Client: This site has a phenylalanine on a target loop, with several side chains of my nanobody gathered around it. The target is a predicted DNA-binding protein of the MmcQ/YjbR family from Chitinophaga costaii.

Target sequence: MLSKNNSYEPITLTEKGRVFPPGFFMPTTHPRLPPLAIPLLQNRAPCRTLPAMNIEAFQQYCSSLKGVTEEFPFGENTLVYKVAGKMFVLTDIDTFESINLKADPEEVIERQERYSSVTPGYHMNKKYWITVETNGDVPNKILQEWIKQSYDLVVSKLPRKDREQL

Starting nanobody: QVQLQESGGGLVQAGGSLRLSCAASGSIFTFDERGWYRQAPGKEREFVAGIKSDGKTTYADSVKGRFTISRDNDTVYLQMNSLKPEDTAVYYCAALDFNEDNDDDLTIYWGQGTQVTVSS

Consultant: That is target F74, numbering each chain sequentially rather than by an antibody scheme. Every structure and outcome here is computed, with no experimental test. Mutations are always in the binder, and each candidate is compared with the template, the best design so far.

Client: If R34->Y and D103->T were the only differences from the starting design, would binding remain the same?

Consultant: No, it is predicted to fall sharply. R34 in CDR1 grazes target F74, while D103 in CDR3 forms a salt bridge with target K102 and lies against target N125, Y128 and W129. The candidate has no reliable pose, so the cause is unresolved.

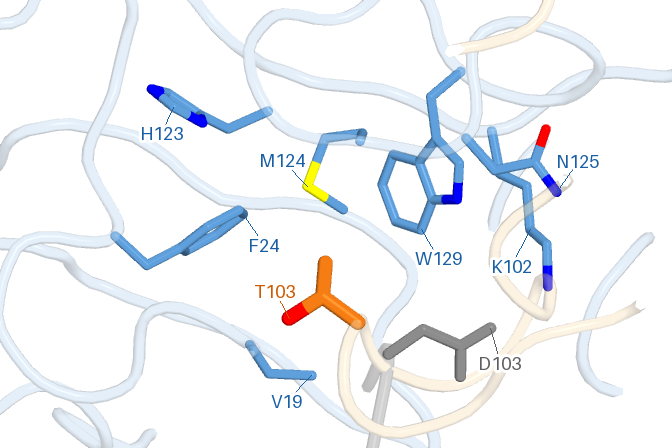
D103->T near target K102, N125 and W129, with the old side chain gray, the new one orange and target residues blue. Throughout, dashed lines are the polar contacts of just the one model drawn; the discussion ignores those that don't recur across predictions.

Client: Do T30->E and D104->E reduce the hold on the target?

Consultant: Yes, the predicted hold is much reduced. T30 rests on target H123. D104 pairs with target K102 and hydrogen-bonds to target M87, backbone to backbone. Glutamate keeps that charge but may reach too far, though no dependable pose supports this.

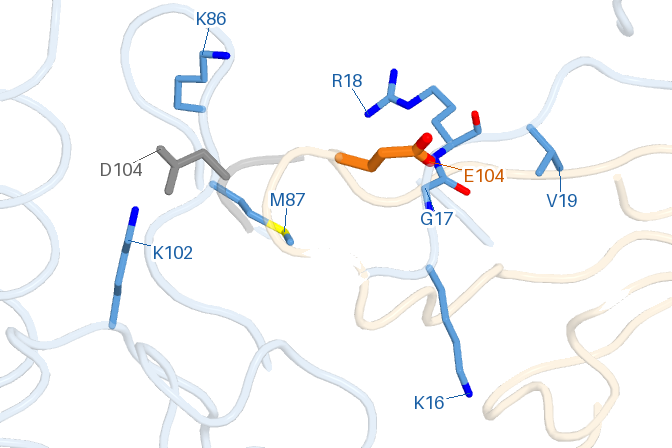
D104->E overlaid on the template's pose, near target K86, M87 and K102.

Client: Suppose the template acquires D103->F and T107->W. Which way does binding move?

Consultant: Steeply downward, most likely. T107 has no lasting target contact, and D103 sits against the target already. Two large rings may be hard to accommodate in CDR3, but their placement is uncertain.

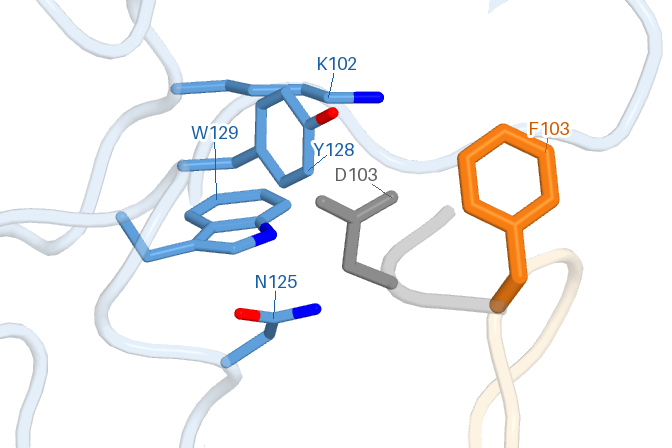
D103->F overlaid on the template's pose, near target K102, Y128 and W129.

Client: Before I order F29->Y with S53->A, do they hurt binding?

Consultant: Yes, predicted binding suffers. F29 makes no steady contact, but S53 in CDR2 hydrogen-bonds to target Y122 and H123. Losing its hydroxyl could matter, although no trustworthy pose emerges.

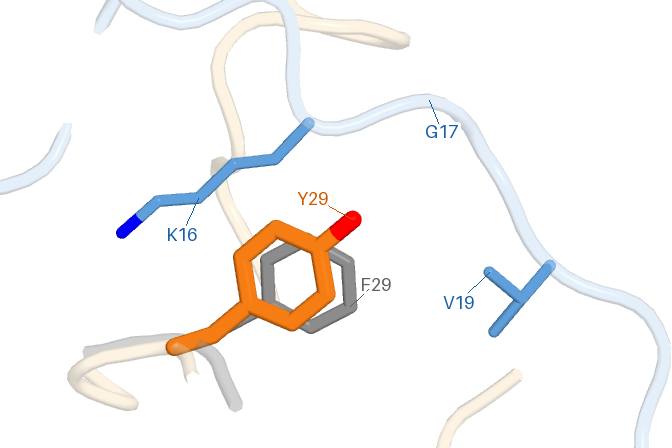
F29->Y overlaid on the template's pose, near target K16, G17 and V19.

Client: With only F29->E and T107->I, would binding stay the same?

Consultant: No, it is expected to drop greatly, leaving no clear pose. Neither original residue steadily touches the target, so the contacts don't explain this.

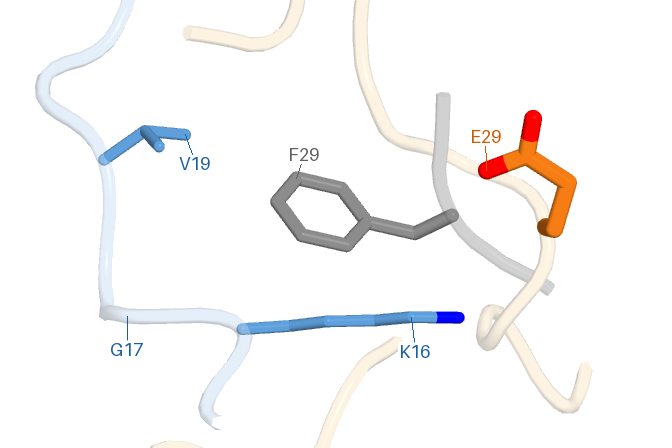
F29->E overlaid on the template's pose, near target K16, G17 and V19.

Client: Do K56->Y and A94->V loosen the hold?

Consultant: Yes, greatly, in the prediction. K56 in CDR2 only brushes target T95, while A94 sits against target F74. Valine might crowd that ring, but the pose is too uncertain to tell.

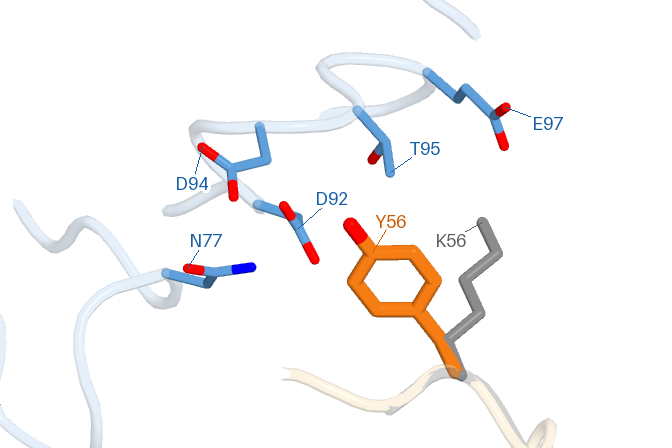
K56->Y overlaid on the template's pose, near target D92, T95 and E97.

Client: Where would D32->L with D103->G take binding?

Consultant: Strongly upward, most likely, and this becomes the template. L32 lies on target H123 as the aspartate did, perhaps offering the ring a better nonpolar surface. G103 gives up the salt bridge to target K102 and merely grazes target K86, so that bridge is dispensable here. The pose shifts: K52 gains a hydrogen bond to target N77, F98 and E100 settle against target N125, and D104 leaves target K86. Glycine may let CDR3 rearrange, but neither mutation can be credited alone.

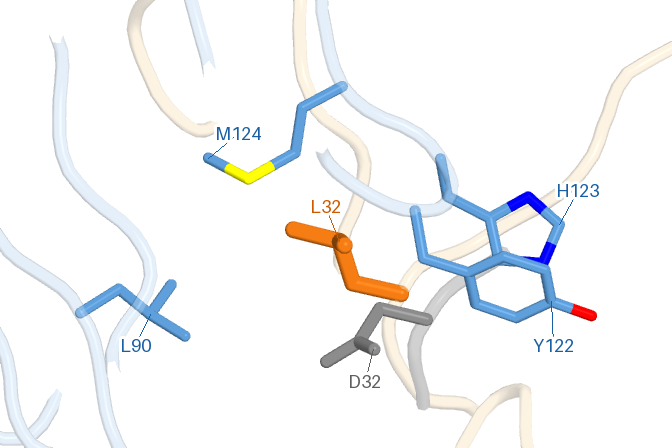
D32->L near target L90, Y122 and H123.

Client: Before K52->I and N102->P go on the order sheet, do they hurt?

Consultant: Yes, predicted binding suffers badly, with no credible pose. K52 in CDR2 forms a salt bridge with target D92 and hydrogen-bonds to target N77 and T78, which isoleucine's side chain cannot do. N102 only skims target K86, but proline could constrain CDR3.

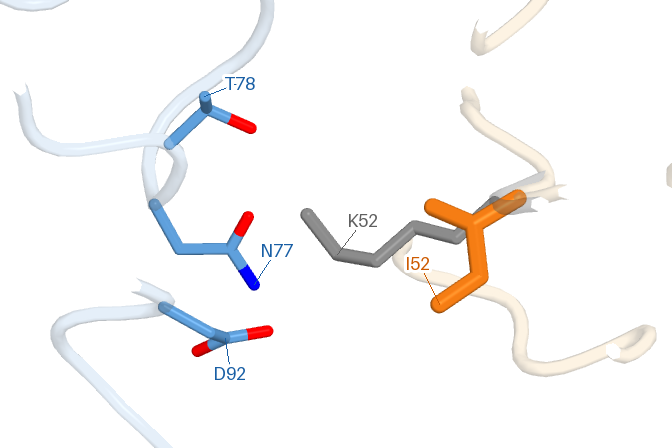
K52->I overlaid on the template's pose, near target N77, T78 and D92.

Client: Would T30->Q and K52->Q leave binding unchanged?

Consultant: No, a large decrease is predicted, again without a settled pose. Glutamine can hydrogen-bond but has no charge to offer target D92. Both replacements of K52 suggest its charge matters, though changing T30, beside target H123, may contribute.

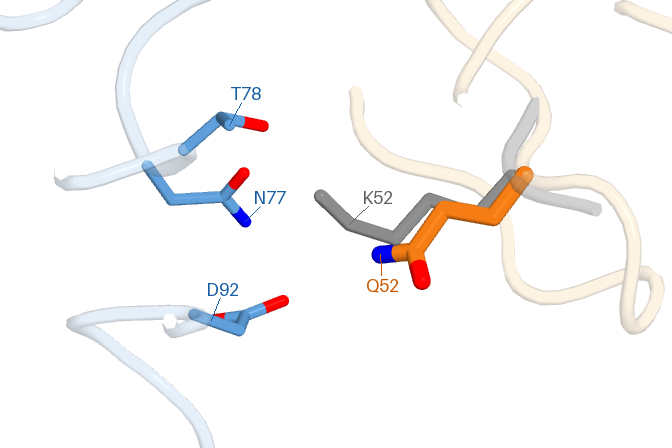
K52->Q overlaid on the template's pose, near target N77, T78 and D92.

Client: Do F31->I and I108->V weaken the hold?

Consultant: No, the modelled hold becomes firmer, and both carry forward into the template. Position 31 still just brushes target H123, and V108 in CDR3 stays against target F74. The pose shifts, and the F29 backbone gains a hydrogen bond to target H123. The smaller side chains may allow better seating.

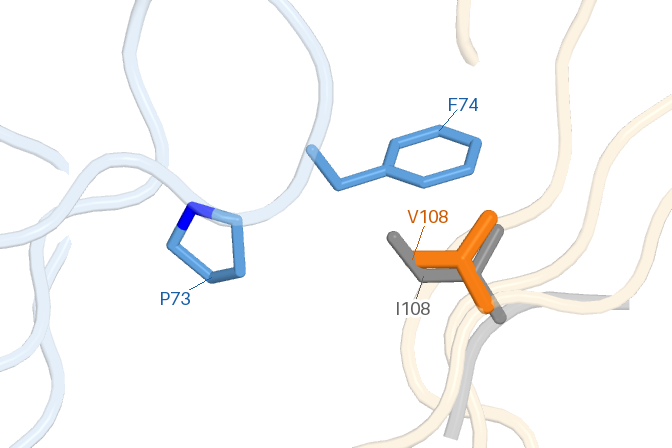
I108->V near target P73 and F74.

Client: If the template takes on E33->S and F98->L, which way does binding go?

Consultant: Far downward, most likely. E33 in CDR1 lies on target F74 and hydrogen-bonds to target T78. F98 in CDR3 spans target M87, M124, N125 and W129. Smaller residues may fall short at both places, though no reliable pose shows this.

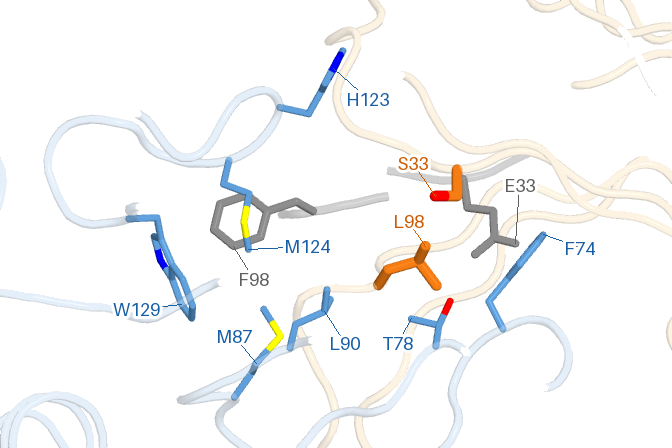
F98->L and E33->S overlaid on the template's pose, near target F74, T78, M87 and M124.

Client: Before I order F29->S with F98->V, does binding suffer?

Consultant: Yes, it is predicted to. S29 keeps the backbone bond to target H123, but V98 retains only target M124 from the ring's contacts. In the shifted pose, E100 loses target N125 and D104 loses its hydrogen bond to target W129. New contacts, including backbone bonds from N102 to target K102 and G103 to target W129, apparently don't compensate.

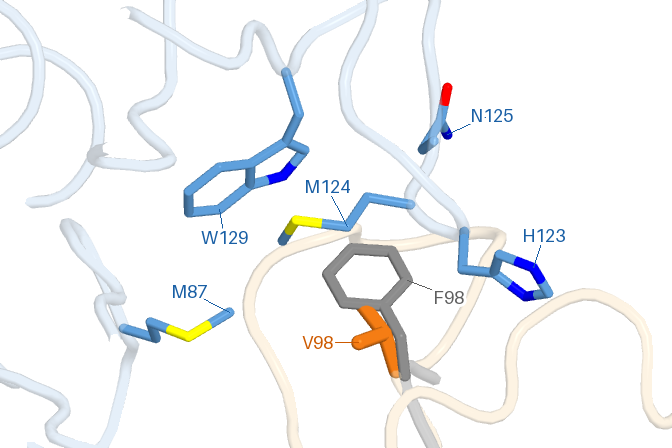
F98->V near target M87, M124, N125 and W129.

Client: If only R34->F and L96->G differed, would binding hold steady?

Consultant: No, it is predicted to plunge. R34 hardly reaches target F74, whereas L96 in CDR3 covers target P73 and F74. Glycine would remove that nonpolar cover, a plausible cause, though the candidate's pose is undetermined.

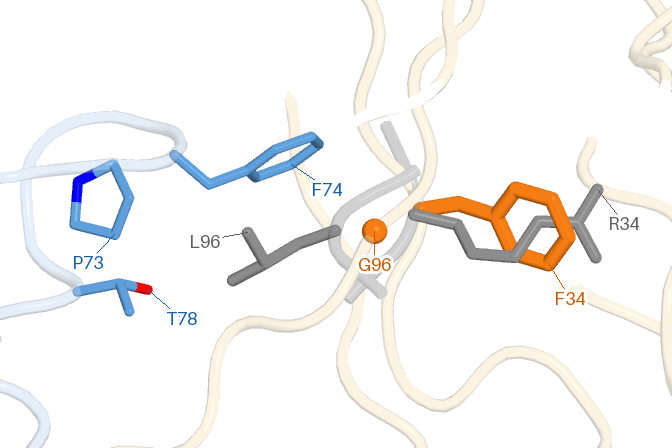
L96->G and R34->F overlaid on the template's pose, near target P73, F74 and T78.

Client: Do F98->V and E100->L reduce the hold?

Consultant: Yes, the computed hold is reduced. The pose shifts, and V98 again reaches only target M124. L100 still touches target N125 but loses glutamate's hydrogen bond. Both valine candidates point to the value of a broad ring here.

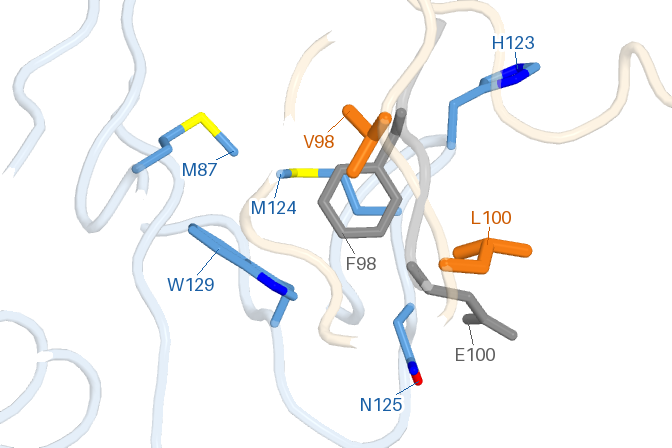
F98->V and E100->L near target M87, M124 and N125.

Client: Which direction would I31->H with K56->T move binding?

Consultant: Well downward, most likely, with no convincing pose. I31 has little contact with target H123, but K56 now forms a salt bridge with target E97, which neutral threonine cannot replace.

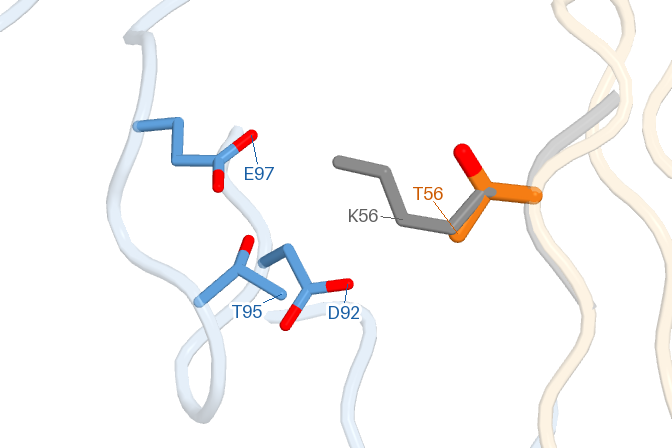
K56->T overlaid on the template's pose, near target D92, T95 and E97.

Client: Before I list K56->P and D104->W for ordering, do they hurt?

Consultant: Yes, severely, by prediction. The pose shifts, and P56 loses target E97 with no steady contact in return. D104 pairs with target K102 and hydrogen-bonds to target W129, whereas W104 rests on target Y128 instead. The lost salt bridges probably outweigh that aromatic contact.

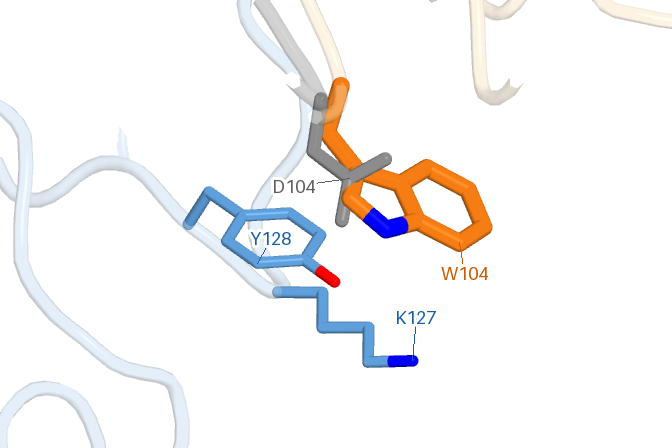
D104->W near target K127 and Y128, with the old binder overlaid on the new pose.

Client: Would binding be the same with just T30->A and F98->I?

Consultant: No, it is predicted to decrease. Position 30 grazes target H123 either way, but I98 keeps only target M87. As the pose shifts, D104 gains a backbone bond to target M87 and F29 loses its bond to target H123. Once more, an aliphatic side chain seems too small for this patch.

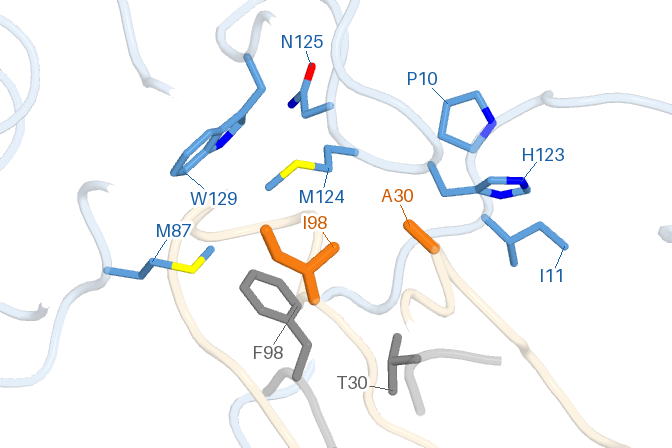
F98->I and T30->A near target M87, H123, M124 and W129.

Client: Which design comes out best overall?

Consultant: The one carrying F31->I, D32->L, D103->G and I108->V. It is predicted to bind far better than the start, with a confidently modelled interface.

Final nanobody: QVQLQESGGGLVQAGGSLRLSCAASGSIFTILERGWYRQAPGKEREFVAGIKSDGKTTYADSVKGRFTISRDNDTVYLQMNSLKPEDTAVYYCAALDFNEDNGDDLTVYWGQGTQVTVSS

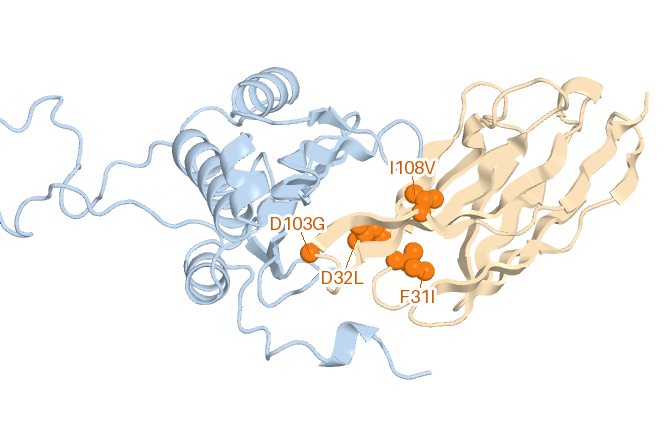
The final complex, with the target pale blue, the binder pale orange and side chains that differ from the start as orange spheres.

Client: So what does this target want from a binder?

Consultant: The predictions favor enclosing target F74 with small A94, aliphatic L96 and V108, framework Y37, and E33, which also hydrogen-bonds to target T78. Framework F47 and CDR3's L106 cover more of that loop. They favor an aromatic ring at binder 98 across target M87, M124, N125 and W129, leucine at 32 against target H123, and glycine at 103.

Around these, they favor matched charges: binder K52 with target D92, binder K56 with target E97, binder D104 with target K102, and binder D105 with target K82. Binder E100 adds a hydrogen bond to target N125.

They argue against shrinking F98, stripping L96, neutralizing either CDR2 lysine, or enlarging positions 103 and 104. Since every candidate pairs mutations, each of these preferences remains an inference.